User: The target is the ATP synthase epsilon chain from Alphaproteobacteria: MSETLVQFELVSPEQLLMSEEVEMVVVPGSEGDFGVLPGHSPTITTVRPGVIHIFTNGTISSRIFVAGGFSEVTSDRCTVLAEEALPVDKMDKAIVESDLQIAIDELNKTDEKTAKKLAENRVNIQRAKLAAINSPVYQ

The starting binder is a nanobody: QVQLQESGGGLVQPGGSLRLSCAASGSIFSDDLLGWYRQAPGKQREPVAISVSEHSTNYAEPVKGRFTISRDNAQNKVYLQMNSLKPEDTAVYYCWLYNINSNTLSWGQGTQVTVSS

Computed backbone of the complex, before any changes:
């Protein structure tokens, strides 16, 4: 009958952030972006910092930034577990630019291996946020 | 906004093939999302195929293994190769393009595909 929808769930460790039936979703997988349509082969993959694009009613109904996580996909369900997730439209560019500079400063101040990796990750997250909100809109 | 125009539809017998083409009025960029939807008489529009990149594509279950989406960014075209066509594939087929950087979604006007004896 109707195999035209995927159940999309977005989950933080403590709460379900979103649960709806969608036509398809594009996920920022660590090995490259991938599309999830009904009948997708089962898989589990890591998610890199980036934007989930949700397609509903022939349009992109949501763009949600995630700071990384995991994705579990089945033939009719896509679940993303993310530590940080927020709509792209609600991100403030000035705050992200400030957070990026703070993360860069932290990276430049440390030589300790673990702290350096954490700082690198914070820089990567803020750069991904900037990429998500920077559109070359002219006129 | 980029304008899209489909071509290549028509009447074909079951088991036959068609290649749909979608011409864009502007540039197609490597990070654009591209795809095809279809709408059969009396049914809701449904996704058929998506191209996230030249090497990252996916398909709806009913067409998997029979349809292939491809893109030619240099010629600003998107294609849908449809093989082993069935009467169930009868629909108007629409191409779409989403420019990630401008957050702009464009739709074509549609081309009719009819699969009948």
């Amino acid at each position: 009958m109707s195999e035209t929808l995927v159940q999309f769930e977005l989950v933080s460790p403590e709460q379900l952030l979103m649960s709806e039936e969608v036509e398809m979703v594009v996920v920022p997988g660590s090995e490259g972006d991938f599309g999830v349509l009904p009948g997708h082969s089962p898989t589990i993959t890591t998610v890199r910092p980036g934007v989930i694009h949700i397609f509903t009613n022939g349009t992109i109904s949501s763009r949600i930034f995630v700071a990384g996580g995991f994705s579990e996909v089945t033939s009719d369900r896509c679940t993303v577990l993310a530590e940080e997730a927020l709509p792209v439209d609600k991100m403030d560019k000035a705050i992200v630019e400030s957070d990026l500079q703070i993360a860069i400063d932290e990276l430049n101040k440390t030589d300790e291996k673990t702290a350096k990796k954490l700082a690198e990750n914070r820089v990567n997250i803020q750069r991904a946020k900037l990429a998500a909100i920077n559109s070359p809109v002219y006129q | 906004q980029v304008q899209l125009q489909e071509s290549g539809g028509g009447l074909v017998q079951p088991g036959g093939s068609l290649r749909l083409s979608c011409a864009a009025s502007g540039s197609i960029f490597s990070d654009d999302l591209l795809g095809w939807y279809r709408q059969a008489p009396g049914k809701q529009r449904e996704p058929v195929a998506i191209s996230v990149s030249e090497h990252s594509t996916n398909y709806a279950e009913p067409v998997k293994g029979r349809f292939t989406i491809s893109r030619d960014n240099a010629q600003n075209k998107v294609y849908l190769q449809m093989n082993s066509l069935k009467p169930e594939d009868t629909a108007v087929y629409y191409c779409w393009l989403y420019n990630i950087n401008s957050n702009t979604l464009s739709w074509g006007q549609g081309t009719q595909v009819t699969v009948s004896s």

Where does it sit?

Reply: It is modelled across target strands bearing Met24, Val26, His53, Phe55 and Ile60, and the loop from Leu37 to His40. The binder's CDR loops share the interface with framework residues such as Tyr37, Pro47 and Trp107. Numbering runs sequentially along each chain, not by an antibody scheme. All structures and binding outcomes here are computed, and none is measured.

User: The first candidate changes binder Leu33 to Gly, Asn58 to Gly and Tyr98 to Leu. Leu33 touches target Phe55, Asn58 hydrogen-bonds to the target's Gly35 backbone, and Tyr98 lies against target His53 and Ile60. Does predicted affinity improve?

Reply: No, predicted affinity drops sharply, and no reliable pose emerges. Stripping two side chains and shrinking a ring probably removes too much interface, though the blame cannot be divided.

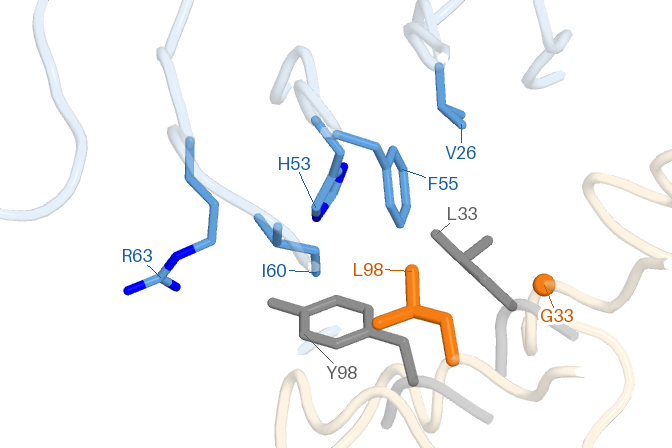
Tyr98 to Leu and Leu33 to Gly near target His53, Phe55 and Ile60, with old side chains gray, new ones orange and target residues blue. These views use one predicted model apiece and draw its polar contacts as dashes; the discussion ignores those that don't recur across predictions.

User: In CDR2, Val52 touches target Val26 and Asp33, and Ser56 hydrogen-bonds to that aspartate's backbone. Are Val52 to Phe and Ser56 to Arg beneficial?

Reply: No, they are predicted to be highly detrimental, leaving the binder's placement uncertain. Both are much bulkier and may not fit where CDR2 runs close to the target backbone.

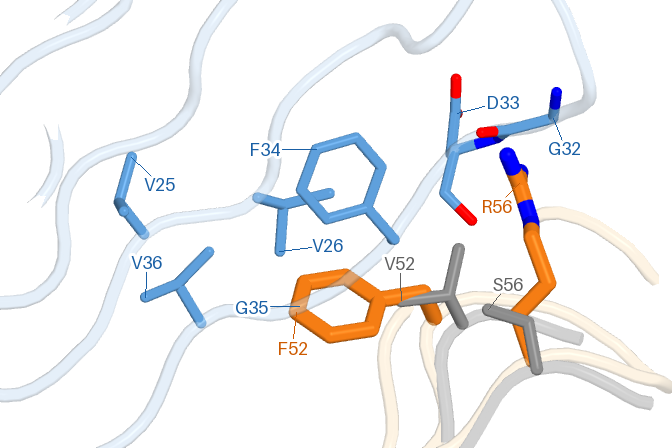
Val52 to Phe and Ser56 to Arg, laid onto the parent's pose near target Val26, Asp33 and Phe34.

User: Take Asn58 to Lys with Tyr59 to Asp. Asn58 bonds to target Gly35, while Tyr59 only grazes target Leu37 and Pro38. Is this candidate predicted to bind less well than the parent?

Reply: Yes, far weaker binding is predicted, with no dependable pose. Lysine may not reproduce the backbone bond, or aspartate may unsettle CDR2 by replacing a ring with a charge.

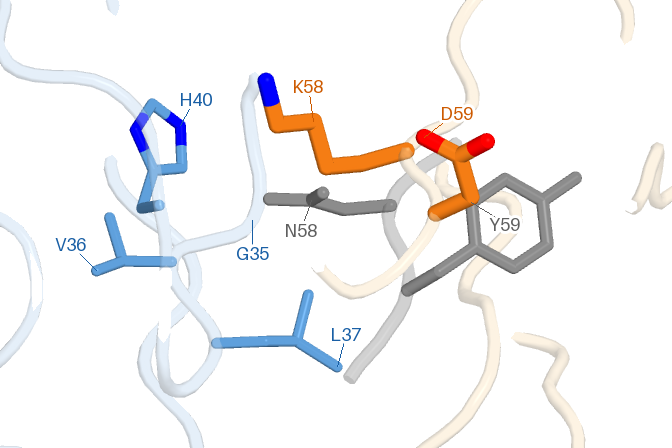
Asn58 to Lys and Tyr59 to Asp beside target Gly35, Leu37 and His40.

User: Rate Ser56 to Asp with Tyr98 to Phe for predicted affinity. The serine bonds to target Asp33, and the tyrosine meets target His53 and Ile60.

Reply: Strongly negative, most likely, and the model cannot place the binder confidently. A new negative charge beside target Asp33 could be repelled, although the lost tyrosine hydroxyl may also matter.

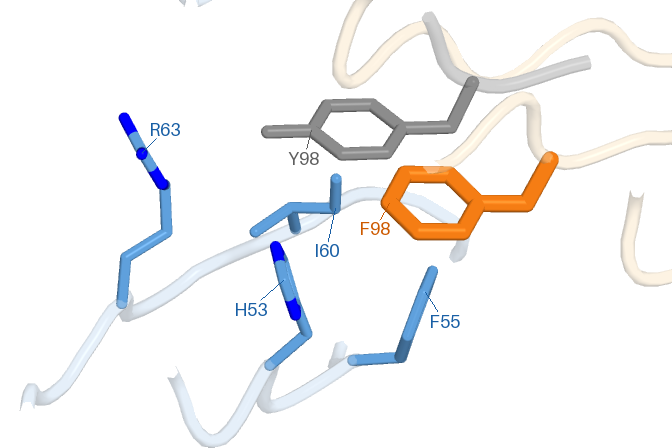
Tyr98 to Phe among target His53, Phe55, Ile60 and Arg63.

User: In CDR3, Ser102 has no steady contact, Asn103 touches target Arg63, and Leu105 touches target Thr59. Do Ser102 to Met, Asn103 to Tyr and Leu105 to Phe make the association less stable?

Reply: Yes, the modelled association is much less stable and has no clear geometry. Three larger side chains may crowd the loop against the target.

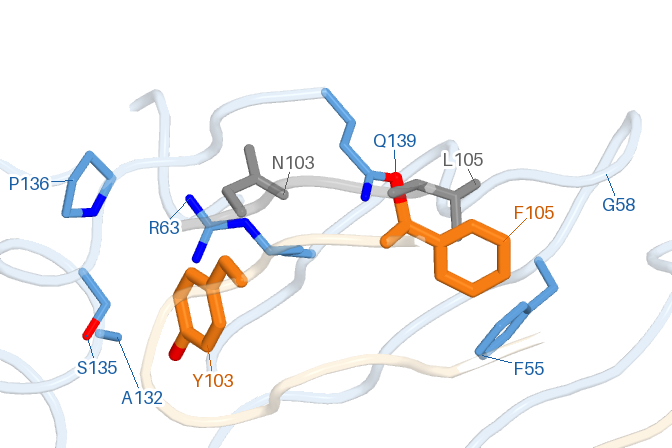
Asn103 to Tyr and Leu105 to Phe near target Phe55, Arg63 and Pro136.

User: Does predicted affinity improve with Tyr59 to Phe and Tyr98 to Val? Tyr59 skims target Leu37 and Pro38, and Tyr98 covers target His53 and Ile60.

Reply: No, computed affinity falls steeply, without a trustworthy pose. Valine is the likelier cause, since it is much shorter than the ring it replaces, whereas position 59 loses only a hydroxyl.

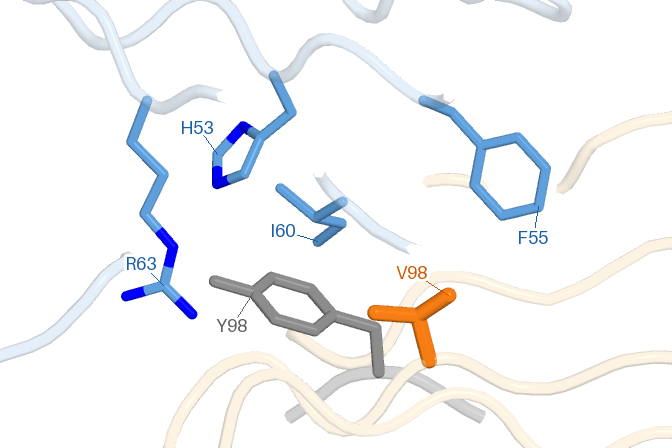
Tyr98 to Val near target His53, Phe55 and Ile60.

User: Can Tyr98 to Asp, Ile100 to Val and Ser102 to Ile be regarded as beneficial? Tyr98 contacts target His53 and Ile60, Ile100 brushes that histidine, and Ser102 is free.

Reply: No, the prediction is severely detrimental, and the pose is unresolved. Aspartate probably suits the nonpolar target Ile60 poorly. Every Tyr98 replacement so far fares badly, but always alongside other mutations.

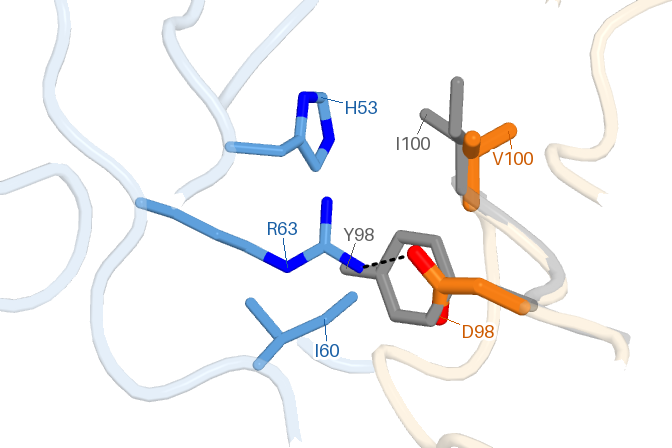
Tyr98 to Asp and Ile100 to Val beside target His53, Ile60 and Arg63.

User: Is Ser102 to Gly with Leu105 to Phe expected to bind less well? Of these, only Leu105 holds a contact, with target Thr59.

Reply: Yes, weaker binding is predicted, though the fall is smaller than the earlier ones. The pose is again uncertain. Phe105 recurs, suggesting a ring fits poorly there, but glycine could also loosen the loop.

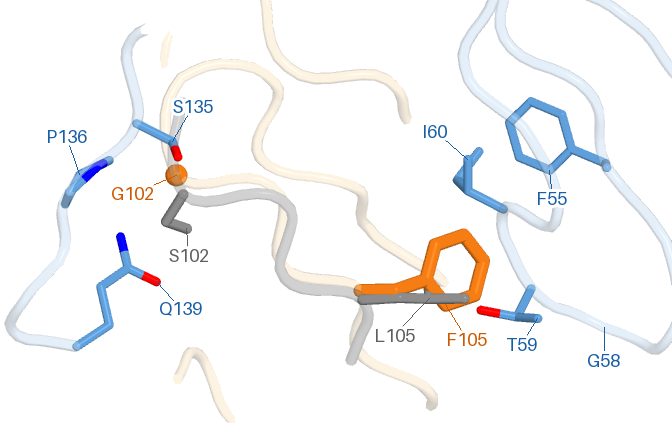
Leu105 to Phe and Ser102 to Gly near target Phe55, Thr59 and Pro136.

User: Rate Leu33 to Phe with Leu105 to Ile. The leucines touch target Phe55 and Thr59, respectively.

Reply: Strongly positive, by the prediction, so this becomes the parent. Phe33 keeps target Phe55 and also reaches target Val26 and His53, while Ile105 keeps Thr59. Binder Ile100 settles against His53, and Asn101 loses target Pro136. The ring plausibly fills a patch that leucine only partly covers, though the two mutations are not separated.

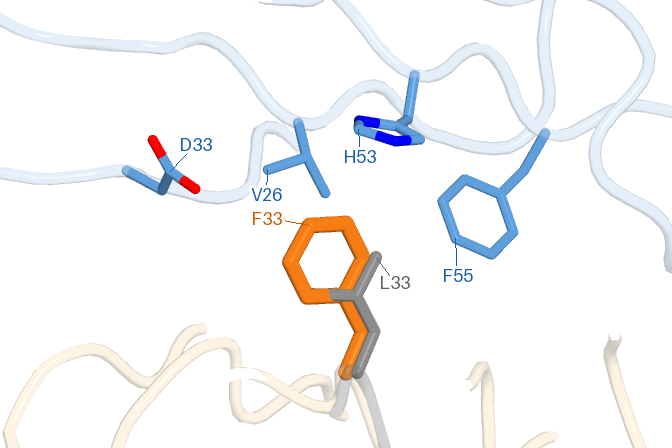
Leu33 to Phe among target Val26, Asp33, His53 and Phe55.

User: In this parent, Val52 touches target Val26 and Asp33, and Asn58 bonds to target Gly35 and His40. Do Val52 to Thr and Asn58 to Asp destabilize the association?

Reply: No, predicted stability is about the same, so the parent stays. Thr52 keeps valine's contacts, adds target Phe34 and bonds to the target's Asp33 backbone. Asp58 bonds to the target's Leu37 backbone instead and rests against His40. These similarly sized residues seem to trade interactions without net gain.

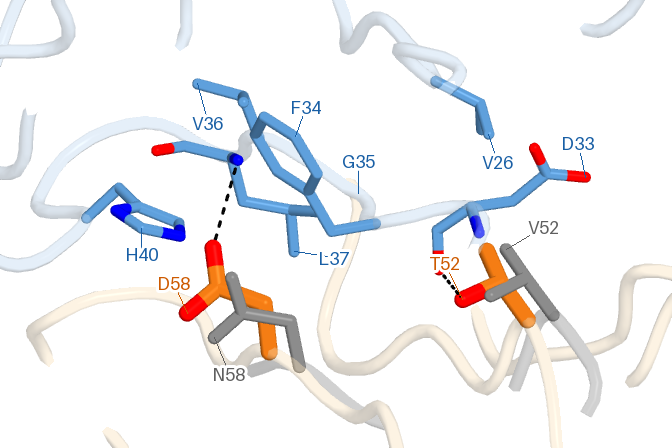
Val52 to Thr and Asn58 to Asp near target Asp33, Phe34, Leu37 and His40.

User: Do Asn58 to Arg and Asn103 to Asp improve predicted affinity? Asn58 has those same bonds, and Asn103 touches target Arg63.

Reply: No, predicted affinity is steady, and neither is kept. Arg58 still bonds to target His40 and lies against Gly35, while Asp103 forms a salt bridge with Arg63. Water may compete for that bridge. Position 58 evidently can hold a long, positive side chain in this parent.

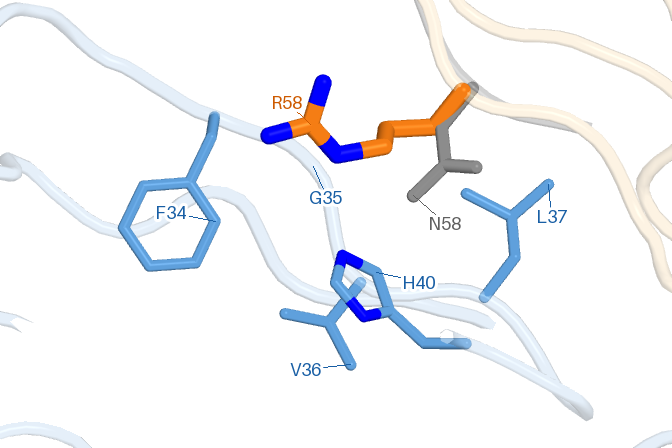
Asn58 to Arg beside target Gly35, Leu37 and His40.

User: Are Phe29 to Tyr and Trp96 to Phe beneficial? Phe29 has no lasting contact, and Trp96 sits against target Met24 and Phe55.

Reply: Yes, they are predicted to be beneficial, and both carry forward. Phe96 keeps the same partners, and Tyr29 stays free. Binder Ala60 gains target Leu37 as Ile50 loses it, and Asn58 moves against Gly35 while losing its His40 bond. The smaller ring may let the surfaces settle differently, but the contacts do not clearly explain the gain.

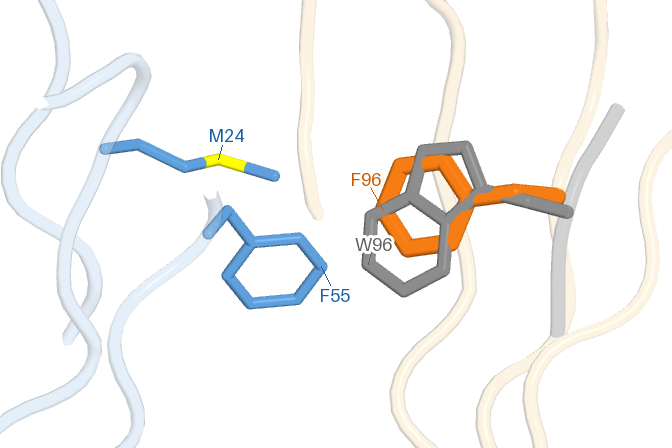
Trp96 to Phe beside target Met24 and Phe55.

User: Consider Asp31 to Asn, Asn99 to Arg and Ile105 back to Leu. Only Ile105 has steady contacts, with target Phe55 and Thr59. Is this candidate expected to bind less well than the parent?

Reply: No, better binding is predicted, making this the parent. Asn31 and Tyr29 now meet target Tyr138. Arg99 has no steady partner, Leu105 keeps only Thr59, and Ile100 slips back from target His53. The new CDR1 contacts may explain the gain, as may a more positive binder facing an acidic target.

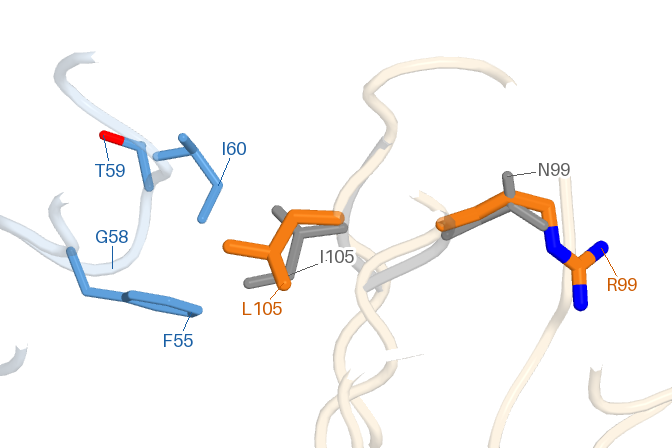
Ile105 to Leu and Asn99 to Arg, with target Phe55, Thr59 and Ile60.

User: Rate Tyr59 to Phe with Ser102 to Thr. Tyr59 grazes target Leu37, and Ser102 has no regular partner.

Reply: Null, most likely, so the parent stands. Both remain peripheral in the model. This supports suspecting Val98 in the earlier pairing with Phe59, although the parent differs.

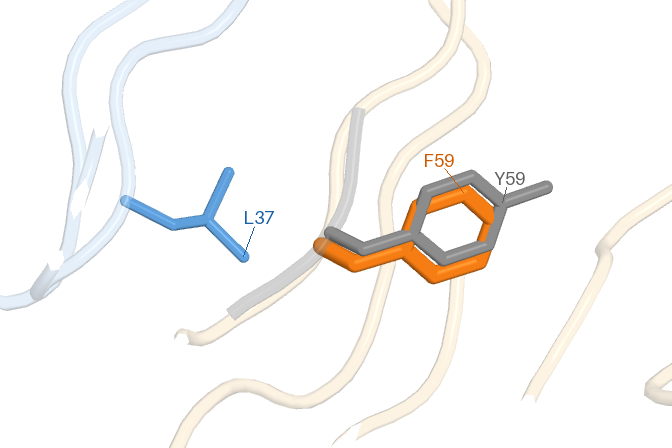
Tyr59 to Phe beside target Leu37.

User: Do Tyr59 to Phe, Ile100 to Val and Leu105 to Ile make the association less stable? Tyr59 skims target Leu37, Ile100 brushes target His53 and Ser135, and Leu105 touches target Thr59.

Reply: No, computed stability is about the same, and the parent is retained. Each replacement keeps its contacts, though binder Tyr29 loses target Tyr138 and Asn101 eases off target Ser135. Those edge contacts may count for little.

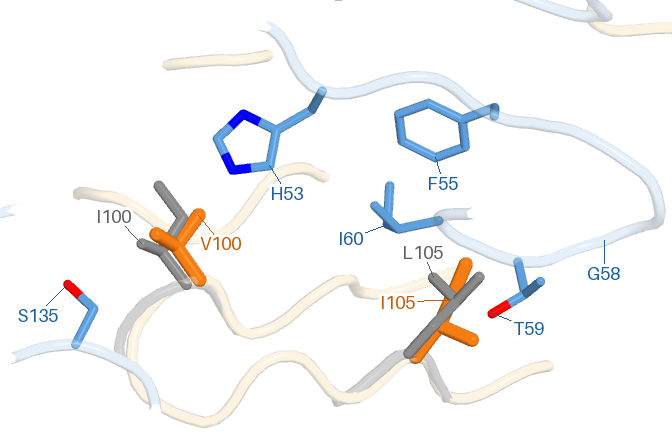
Leu105 to Ile and Ile100 to Val near target His53, Thr59 and Ser135.

User: Does predicted affinity improve with binder His55 to Glu, Thr104 to Val and Leu105 to Ile? Only Leu105 has a steady partner, target Thr59.

Reply: No, predicted affinity drops, so the mutations are discarded. Ile105 adds target Phe55 and Ile60, binder Arg45 forms a salt bridge with target Glu23, and Asn101 bonds to the target's Asn134 backbone, while Asn103 loses Arg63. Since Ile105 is tolerated elsewhere, suspicion falls on Glu55 or Val104, but neither has a steady contact to explain the drop.

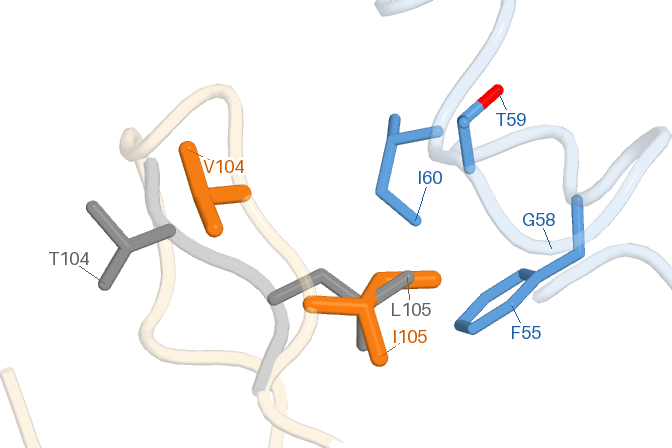
Leu105 to Ile and Thr104 to Val near target Phe55, Thr59 and Ile60.

User: Are Ser30 to Asp, Tyr59 to Leu and Asn101 to Leu beneficial? Ser30 grazes target Tyr138, Tyr59 grazes target Leu37, and Asn101 touches target Ser135 and bonds to the Pro136 backbone.

Reply: No, they are predicted to be inconsequential and are not kept. Leu101 swaps the bond for nonpolar contact with Pro136, perhaps an even trade. Asp30 is free, Leu59 stays marginal, and binder Tyr29 again loses Tyr138.

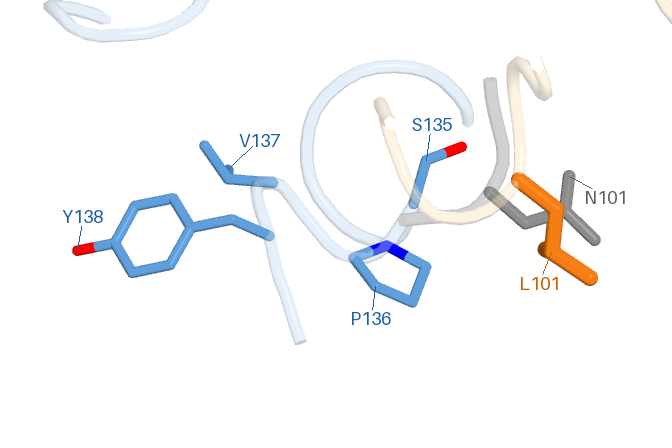
Asn101 to Leu beside target Ser135, Pro136 and Tyr138.

User: Which design is best overall?

Reply: The current parent: QVQLQESGGGLVQPGGSLRLSCAASGSIYSNDFLGWYRQAPGKQREPVAISVSEHSTNYAEPVKGRFTISRDNAQNKVYLQMNSLKPEDTAVYYCFLYRINSNTLSWGQGTQVTVSS

It carries Phe29 to Tyr, Asp31 to Asn, Leu33 to Phe, Trp96 to Phe and Asn99 to Arg. It is predicted to bind far better than the starting nanobody, with a confidently modelled interface.

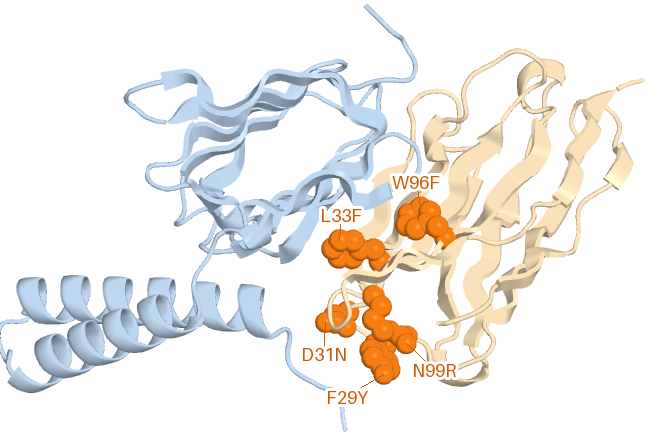
The whole final complex, with the target pale blue, the binder pale orange and side chains that differ from the start as orange spheres.

User: What does this target want from a binder?

Reply: The predictions favor aromatic cover for its strands: binder Phe33 over target Val26, His53 and Phe55, Phe96 against Met24 and Phe55, and Tyr98 against His53 and Ile60. Binder Tyr37, Pro47, Glu61 and Trp107 supply framework contacts that no candidate mutates.

In CDR2, they favor valine or threonine at 52, serine at 56 and a polar residue at 58, hydrogen-bonding along target residues 33 to 40. Position 105 takes leucine or isoleucine beside target Thr59, while 59, 101 and 103 allow some variation.

They disfavor replacing Tyr98, adding bulk at 52 or 105, charging 56, and stripping 33 and 58 to glycine. Each warning rests on combined mutations, so none is pinned to a single residue.